# Side-chain swaps at the interface between an antibody Fv and a bacterial cupin domain

## The target surface and the starting contacts

The surface covered by this binder is a strand of mostly small residues, flanked by loops that present histidines and prolines. It belongs to a cupin domain-containing protein from bacteria, and the binder is an antibody Fv with a heavy chain (HC) and a light chain (LC). All structures and binding effects described here come from computation, not from measurement.

Target sequence: MKTAAAQMNVSAAHACHGGTGSLVCREVHGDYTRPEAGIKFVHDDVLPPGASIGEHRHDGDEEFYYILEGSGEMTLDDETVAVQAGDFCFTRSGHRHSLRNTGTLPLRLLVVCAKN

Starting Fv: VH: QVQLQQSDAELVKPGASVKISCKASGYTFRVLEIHWVKQKPEQGLEWIGYIDLDEGQIKYNEKFKGKATLTADKSSSTAYMQLNSLTSEDSAVYFCKMSMISYWGQGTTLTVSS VL: DIVMTQSQKFMSTSLGNRVSVTCKASQNVAAFIAWFQQKPGQSPKTLIYSTSFRFSGVPDRFTGSGSGTDFTLTINNVQSEDLAEYFCQQYLDPPLTFGGGTKLEIK

Predicted structure:
Amino acid sequence: MKTAAAQMNVSAAHACHGGTGSLVCREVHGDYTRPEAGIKFVHDDVLPPGASIGEHRHDGDEEFYYILEGSGEMTLDDETVAVQAGDFCFTRSGHRHSLRNTGTLPLRLLVVCAKN
Amino acid sequence: QVQLQQSDAELVKPGASVKISCKASGYTFRVLEIHWVKQKPEQGLEWIGYIDLDEGQIKYNEKFKGKATLTADKSSSTAYMQLNSLTSEDSAVYFCKMSMISYWGQGTTLTVSS
Amino acid sequence: DIVMTQSQKFMSTSLGNRVSVTCKASQNVAAFIAWFQQKPGQSPKTLIYSTSFRFSGVPDRFTGSGSGTDFTLTINNVQSEDLAEYFCQQYLDPPLTFGGGTKLEIK
């Protein structure tokens, strides 16, 4: 199945997971009405400068961020690491993560969440 | 298709309260914010606040704290806005909308008449 | 609060013409501007987000441009169904704020 980019739903959320600023989310894939699906969703997300996805813990699923553009700072449990385009960050069930755009350009990432 | 269905128009007396509903359907998104907007012809559009149907976060415009109370029922995908201590200044069309920029409900007209 | 200003309250044009609706923010909102269309008796519809991206189902004749504090919605080849009021909105940071609107009349 192919989903054209022009047909993807777009939304903007404030303070995602208790973070700051706005997050523009393009729904590449996802159907929360199908609890049996292994891949829960795929997003193409943009954080403006200074915005963040707040710290949150995964339960029953795992999630990765693949940085497409820009740079930022990520927490992985108790560690803080810098991230840049091309970086991959994986958070397993039971663990916490967050992401902040510490740069001056948009921070764009592919987010994939899978049930486990 | 994403659809936001609001409750019917209300005619109420000053001092009363009203509760407006907004039921979301046809979406598959993981995160769902329901935002509320007031429209008066001479005053334009004013943002009231939002409630997050997943994590329950709520944020109000300071101008509407004490006037509006946002609640939700996640199981029915329905957000509610209660308006208290109504005056003629509260007469307006009230919209719900999904996210900061996305789909709008059809609007609910509130008339406060003595 | 970030103030959004649409200096023209109404505009009049003919079918096929090009019109531009302007919006100015009281401070830098980067690219976090949306444009809405509200036809008489209807709820608003999203036209443009992030300054220049068309929302799903929006015709190519609607384009957005600008940066920082100065933004423009351009309607090319104006059609009769474009009779509406147009609002800008910033969504960089709450409270979300709207421009005062620009009514487009088509003669």

Numbering runs sequentially along each chain. The centre of the target surface is the stretch from Val10 to His14, with Ser22 and Val24 beside it and Pro48 and Pro49 at one edge. HC CDR-H3 lies along Ser11 and Ala12, and CDR-H1 and CDR-H2 reach His14 and His17. The LC covers Val24, Ser22 and Pro48.

## CDR-H1 and CDR-H2 around His14

The first mutant carries the HC swap glutamate 33 to glutamine. In the parent sequence, Glu33 in CDR-H1 rests against the target's Ala13, and its side chain hydrogen-bonds to the backbone of His14. The mutant is expected to be a stronger binder, and it becomes the parent sequence. Gln33 keeps both contacts, while HC Glu55 and Gln57 gain hydrogen bonds to the backbones of target His17 and Ala15. Glutamine probably suits the site because it stays polar without carrying a charge.

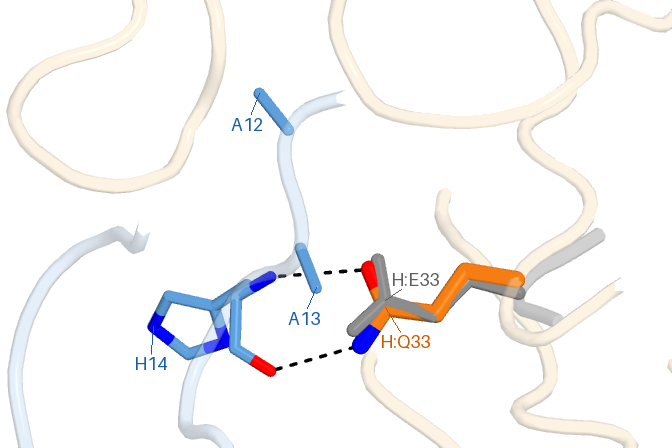
HC glutamate 33 to glutamine beside the target's Ala12, Ala13 and His14, with the old side chain in gray, the new one in orange and target residues in blue. Throughout, dashed lines are the polar contacts of just the one model drawn; some don't hold up in repeat predictions, and the text doesn't count them.

The next mutant tests HC glutamine 33 to threonine, at the residue that now holds Ala13 and the His14 backbone. It is expected to be a far weaker binder, so the parent sequence stands. Thr33 keeps only a loose approach to Ala12, and the bond from HC Glu55 to the His17 backbone is lost as well. Threonine is likely too short for this position.

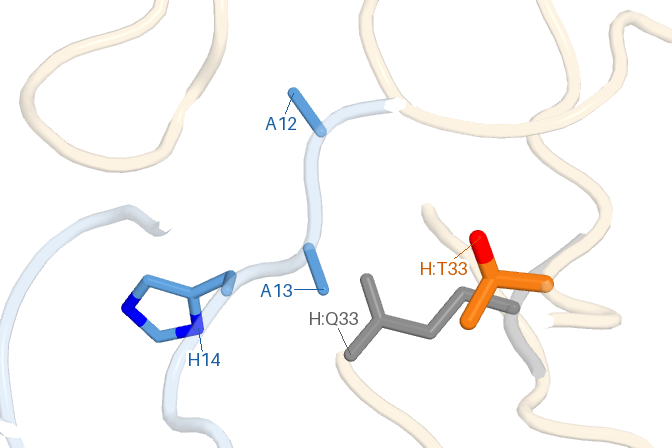
HC glutamine 33 to threonine, with the target's Ala12, Ala13 and His14.

In CDR-H2, the swap is HC tyrosine 50 to glutamate. Tyr50 lies against the target's His14 and hydrogen-bonds to it. A far weaker binder is expected, and the swap is dropped. Glu50 hardly meets His14, and the hydrogen bonds from HC Glu55 and Gln57 to the backbones of His17 and Ala15 disappear. The loss of the aromatic ring is a plausible cause.

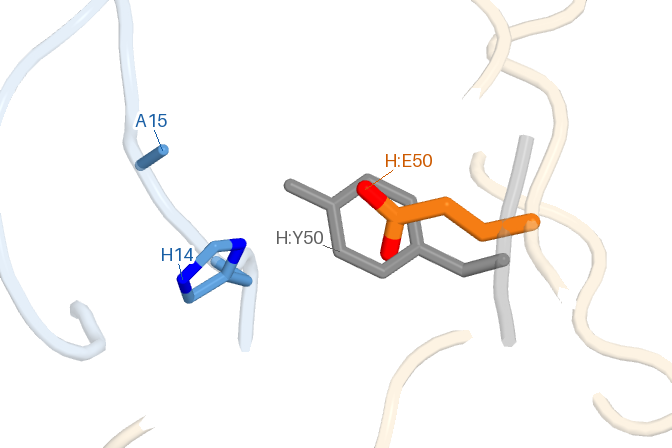
HC tyrosine 50 to glutamate, with the target's His14 and Ala15.

## CDR-L1 and CDR-L3 at the light-chain side

Another mutant has the LC swap alanine 30 to tryptophan in CDR-L1, where Ala30 only grazes the target's Pro49. It is expected to bind about as well as the parent sequence, which is kept. Trp30 does settle against Pro49, and the contacts do not show why this brings no predicted benefit.

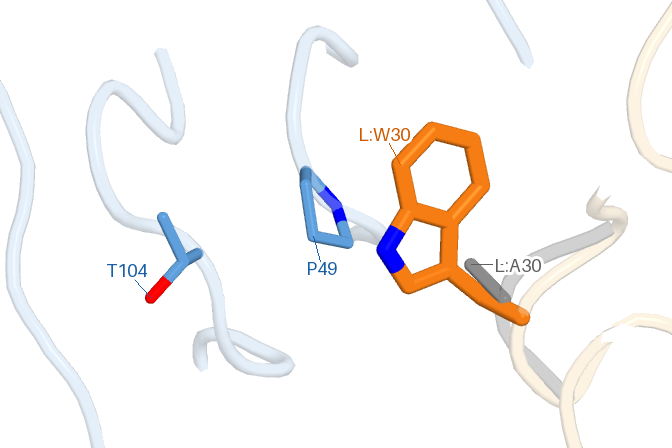
LC alanine 30 to tryptophan, with the target's Pro49 and Thr104.

In CDR-L3, the swap is LC proline 94 to leucine. Pro94 leans on the target's His14. This mutant is expected to be a stronger binder and becomes the parent sequence. Leu94 still covers His14; nearby, LC Phe32 now meets Ser22 and the backbone of LC Leu92 hydrogen-bonds to it, though HC Met100 gives up its contact there. Leucine stays nonpolar but lacks proline's rigid ring, which may let the loop settle differently.

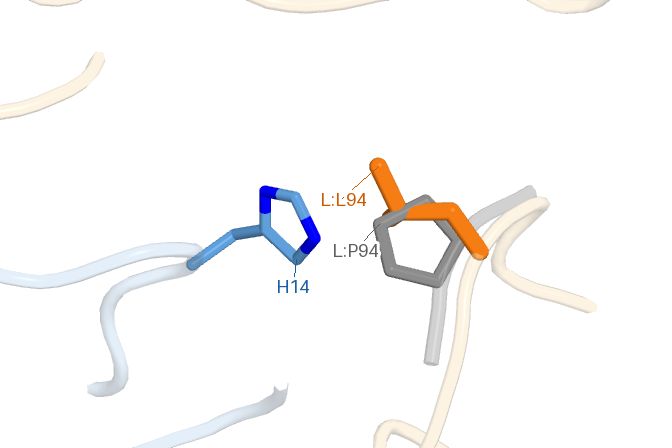
LC proline 94 to leucine, with the target's His14.

## CDR-H3, the light-chain rim and CDR-H2

One mutant combines two CDR-H3 swaps, HC methionine 100 to threonine and HC tyrosine 103 to histidine. Met100 pairs backbone to backbone with the target's Ala12 and covers Ala12, Ala13 and His14; Tyr103 hydrogen-bonds to Asn9. The pair is expected to make a far weaker binder, and neither swap is carried forward. Thr100 keeps the backbone pairing and adds a side-chain bond to the Ala12 backbone, but it covers only Ala12, while His103 merely nears Asn9. The smaller side chain at 100 may leave nonpolar surface open, though the two swaps cannot be judged separately.

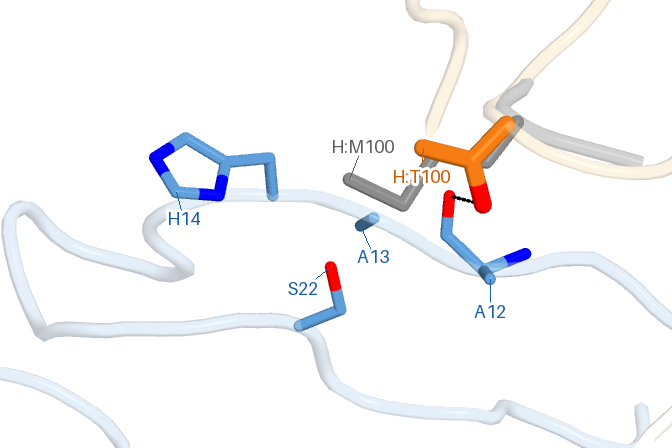
HC methionine 100 to threonine, with the target's Ala12, Ala13, His14 and Ser22.

The LC swap aspartate 93 to glutamate changes a CDR-L3 residue that has only slight contact with the target's Ser22. The mutant is expected to bind about equally well, and the parent sequence stays. Glu93 is no closer to Ser22, and HC Phe29 loses its contact with the target's Glu27. The matching charge and the scant contact probably account for the small effect.

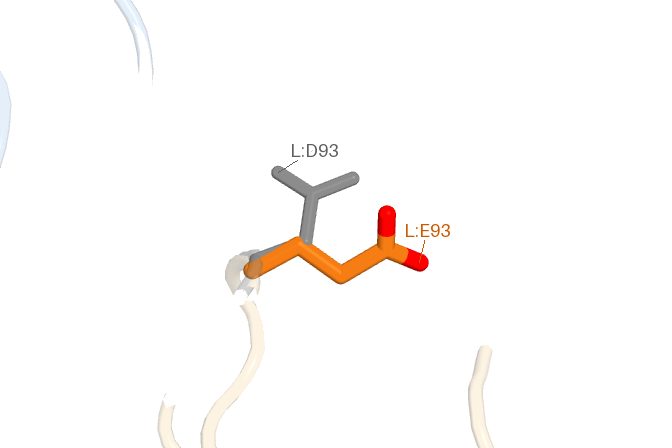
LC aspartate 93 to glutamate, at a spot with no target residue close enough to be drawn.

LC alanine 30 to tryptophan is tried again, now with Leu94 in place. Ala30 lies loosely near the target's Pro48 and Pro49. This time the mutant is expected to be a weaker binder, and it is set aside. Trp30 contacts Pro49, Thr104 and Pro106, and HC Arg30 reaches Phe41, yet HC Thr28 loses its contact with Asp31 and its backbone pairing with Tyr32. These mixed changes do not clearly explain the prediction.

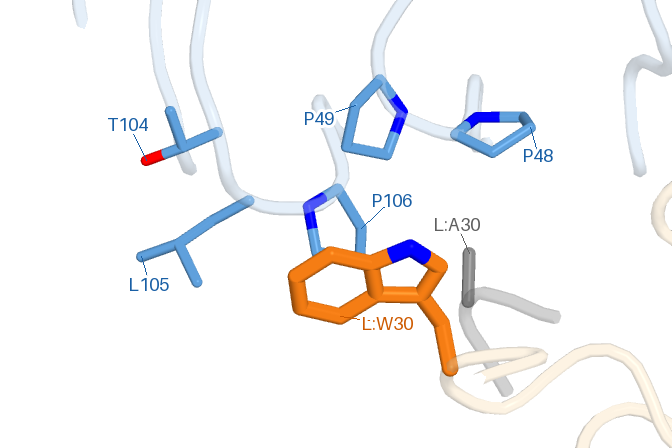
LC alanine 30 to tryptophan in the Leu94 background, with the target's Pro48, Pro49, Thr104, Leu105 and Pro106.

The next swap is HC tyrosine 50 to aspartate, at the CDR-H2 residue that covers and hydrogen-bonds to the target's His14. The prediction is a far weaker binder, so Tyr50 remains. Asp50 has no lasting contact with the target, and Ser22 loses both LC Phe32 and the backbone bond from LC Leu92. As with glutamate, an acid cannot replace the aromatic surface, which may be what matters here.

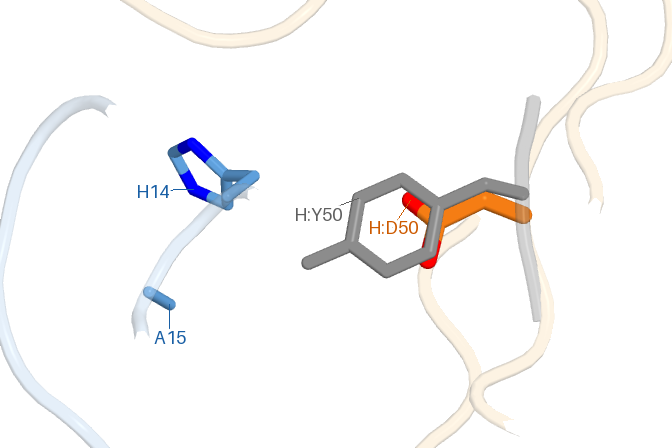
HC tyrosine 50 to aspartate, with the target's His14 and Ala15.

LC alanine 31 to serine alters a CDR-L1 residue with no stable contact to the target. The mutant is expected to be neither stronger nor weaker to any clear degree, and the parent sequence is retained. Ser31 makes no stable contact either, which fits the small effect, although HC Gln57 gains a bond to the His14 backbone and HC Met100 meets Ser22.

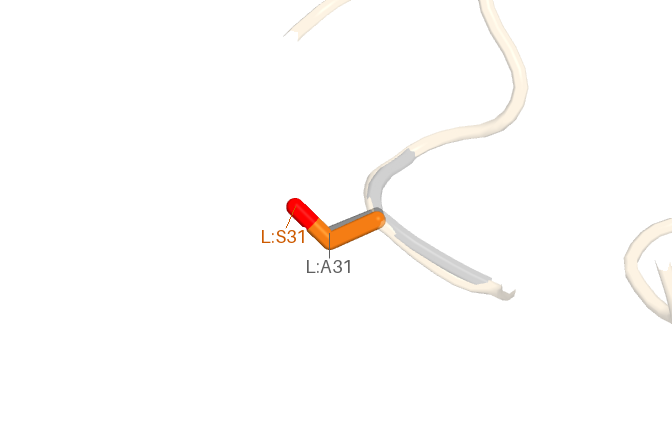
LC alanine 31 to serine, at a spot with no target residue close enough to be drawn.

## CDR-H3 at Val10 and CDR-L3 at Ser22 and Pro48

In CDR-H3, the swap is HC serine 102 to tyrosine. The side chain of Ser102 hydrogen-bonds to the backbone of the target's Val10. The mutant is expected to be a far weaker binder, and serine stays. Tyr102 bonds to Asn9 instead, while HC Phe29 leaves Asn9 and HC Thr28 loses its contacts with Asp31 and Tyr32. Tyrosine's much greater bulk is the likely problem.

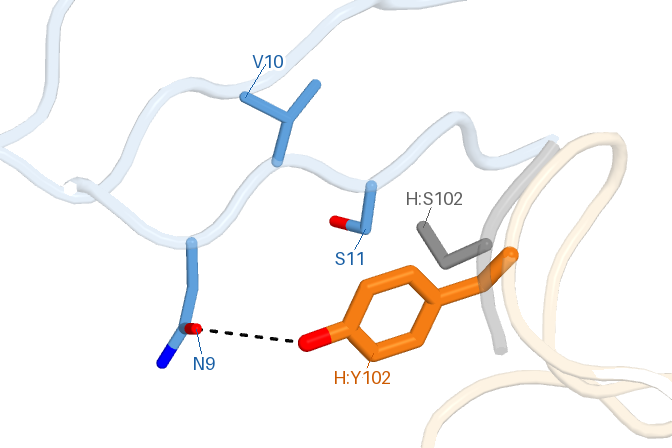
HC serine 102 to tyrosine, with the target's Asn9, Val10 and Ser11.

LC leucine 92 to aspartate affects a CDR-L3 residue whose backbone hydrogen-bonds to the target's Ser22 and whose side chain covers Pro48. A far weaker binder is predicted, and the swap is rejected. Asp92 holds neither contact. HC Phe29 picks up Val10 and Ser11, but HC Met100 loses Ala13. A charged side chain probably suits the nonpolar face of Pro48 poorly.

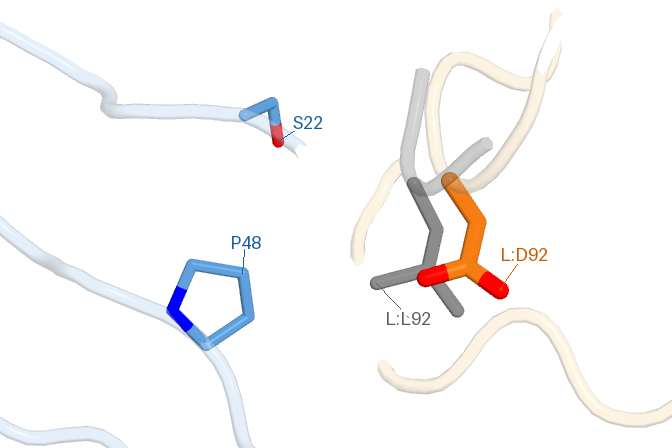
LC leucine 92 to aspartate, with the target's Ser22 and Pro48.

Two residues along, the swap is LC leucine 94 to histidine, replacing the side chain that covers the target's His14. This mutant too is expected to be a far weaker binder, and Leu94 is kept. The modelled position of His94 is too uncertain to read contacts from. Losing a nonpolar side chain may contribute, but the structure cannot confirm it.

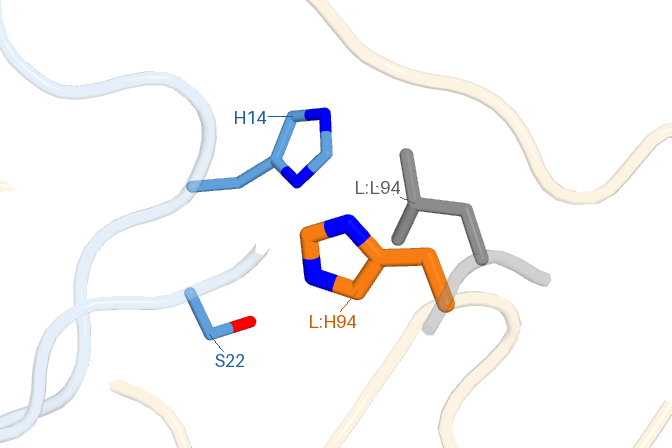
LC leucine 94 to histidine, with the target's His14 and Ser22.

LC leucine 92 to histidine puts a different polar residue where Leu92 meets Ser22 and Pro48. The mutant is expected to be a weaker binder, less severely so than with aspartate, and the parent sequence is unchanged. His92 also loses both contacts, and Ser22 loses LC Phe32 and the backbone bond from LC Tyr91. Again, a polar side chain seems a poor substitute for a nonpolar one beside proline.

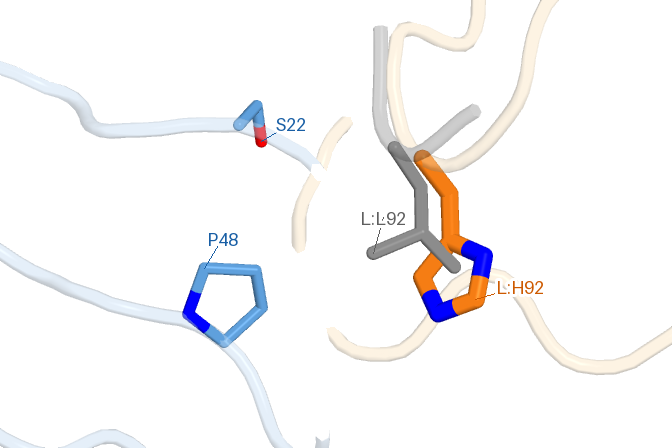
LC leucine 92 to histidine, with the target's Ser22 and Pro48.

## CDR-H1 at Ala13, and both chains at Ala12

HC glutamine 33 to glutamate puts the original residue back among the later changes. Gln33 touches the target's Ala13 and bonds to the His14 backbone. The mutant is expected to be a far weaker binder, so glutamine stays. Glu33 makes the same two contacts, although HC Thr28 and Phe29 lose some of theirs nearby. With the local contacts alike, the added negative charge is the likeliest cause.

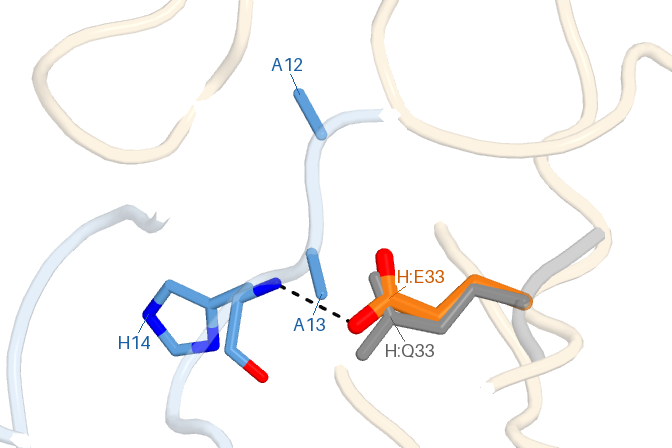
HC glutamine 33 to glutamate, with the target's Ala12, Ala13 and His14.

A further mutant joins HC serine 99 to aspartate with LC tyrosine 91 to phenylalanine. Ser99 touches the target's Ser11 and Ala12, and its side chain bonds to the Ala12 backbone; Tyr91 covers Ala12 and Val24, and its backbone bonds to Ser22. Together the swaps are expected to give a stronger binder, and both enter the parent sequence. Asp99 and Phe91 keep all of those contacts. HC Gln33 now also meets His14 and HC Met100 meets Ser22, while HC Thr28 loses Asp31 and Tyr32 and HC Ser102 loses its bond to Val10. Phenylalanine may suit this nonpolar patch by shedding a hydroxyl, but the share of each swap is unknown.

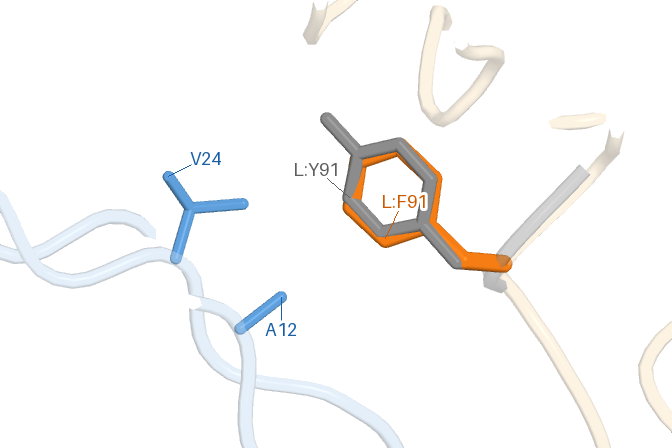
LC tyrosine 91 to phenylalanine, with the target's Ala12 and Val24.

## The final interface

The last parent sequence is the best design overall, and it is expected to be a far stronger binder than the starting Fv. It carries HC Gln33 and Asp99 and LC Phe91 and Leu94.

Final Fv: VH: QVQLQQSDAELVKPGASVKISCKASGYTFRVLQIHWVKQKPEQGLEWIGYIDLDEGQIKYNEKFKGKATLTADKSSSTAYMQLNSLTSEDSAVYFCKMDMISYWGQGTTLTVSS VL: DIVMTQSQKFMSTSLGNRVSVTCKASQNVAAFIAWFQQKPGQSPKTLIYSTSFRFSGVPDRFTGSGSGTDFTLTINNVQSEDLAEYFCQQFLDLPLTFGGGTKLEIK

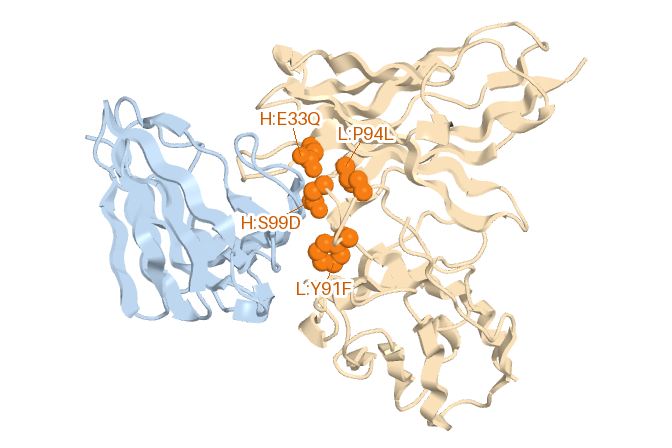
The whole final complex, with the target in pale blue, the binder in pale orange and the side chains that differ from the start shown as orange spheres.

## What this target wants from a binder

Around His14, the predictions favor three side chains. HC 33 should be long, polar and uncharged: glutamine is preferred to glutamate in both backgrounds, and threonine fares badly. HC 50 should stay tyrosine, since both acids are predicted to cost much. LC 94 should be leucine; proline is predicted to be weaker, and histidine weaker still, though without a reliable structure.

Along the central strand, the predictions favor a small residue at HC 102. Its bond to Val10 seems less important than its size, because that bond is absent from the final design. Methionine at HC 100 looks worth keeping, but it was only changed together with HC 103. Aspartate at HC 99 and phenylalanine at LC 91 are favored as a pair, not individually.

At Ser22 and Pro48, LC 92 should remain nonpolar, and aspartate and histidine are best avoided. LC 30, 31 and 93 offer little in these predictions: conservative swaps at 31 and 93 change almost nothing, and tryptophan at 30 gains contacts without any expected gain in binding.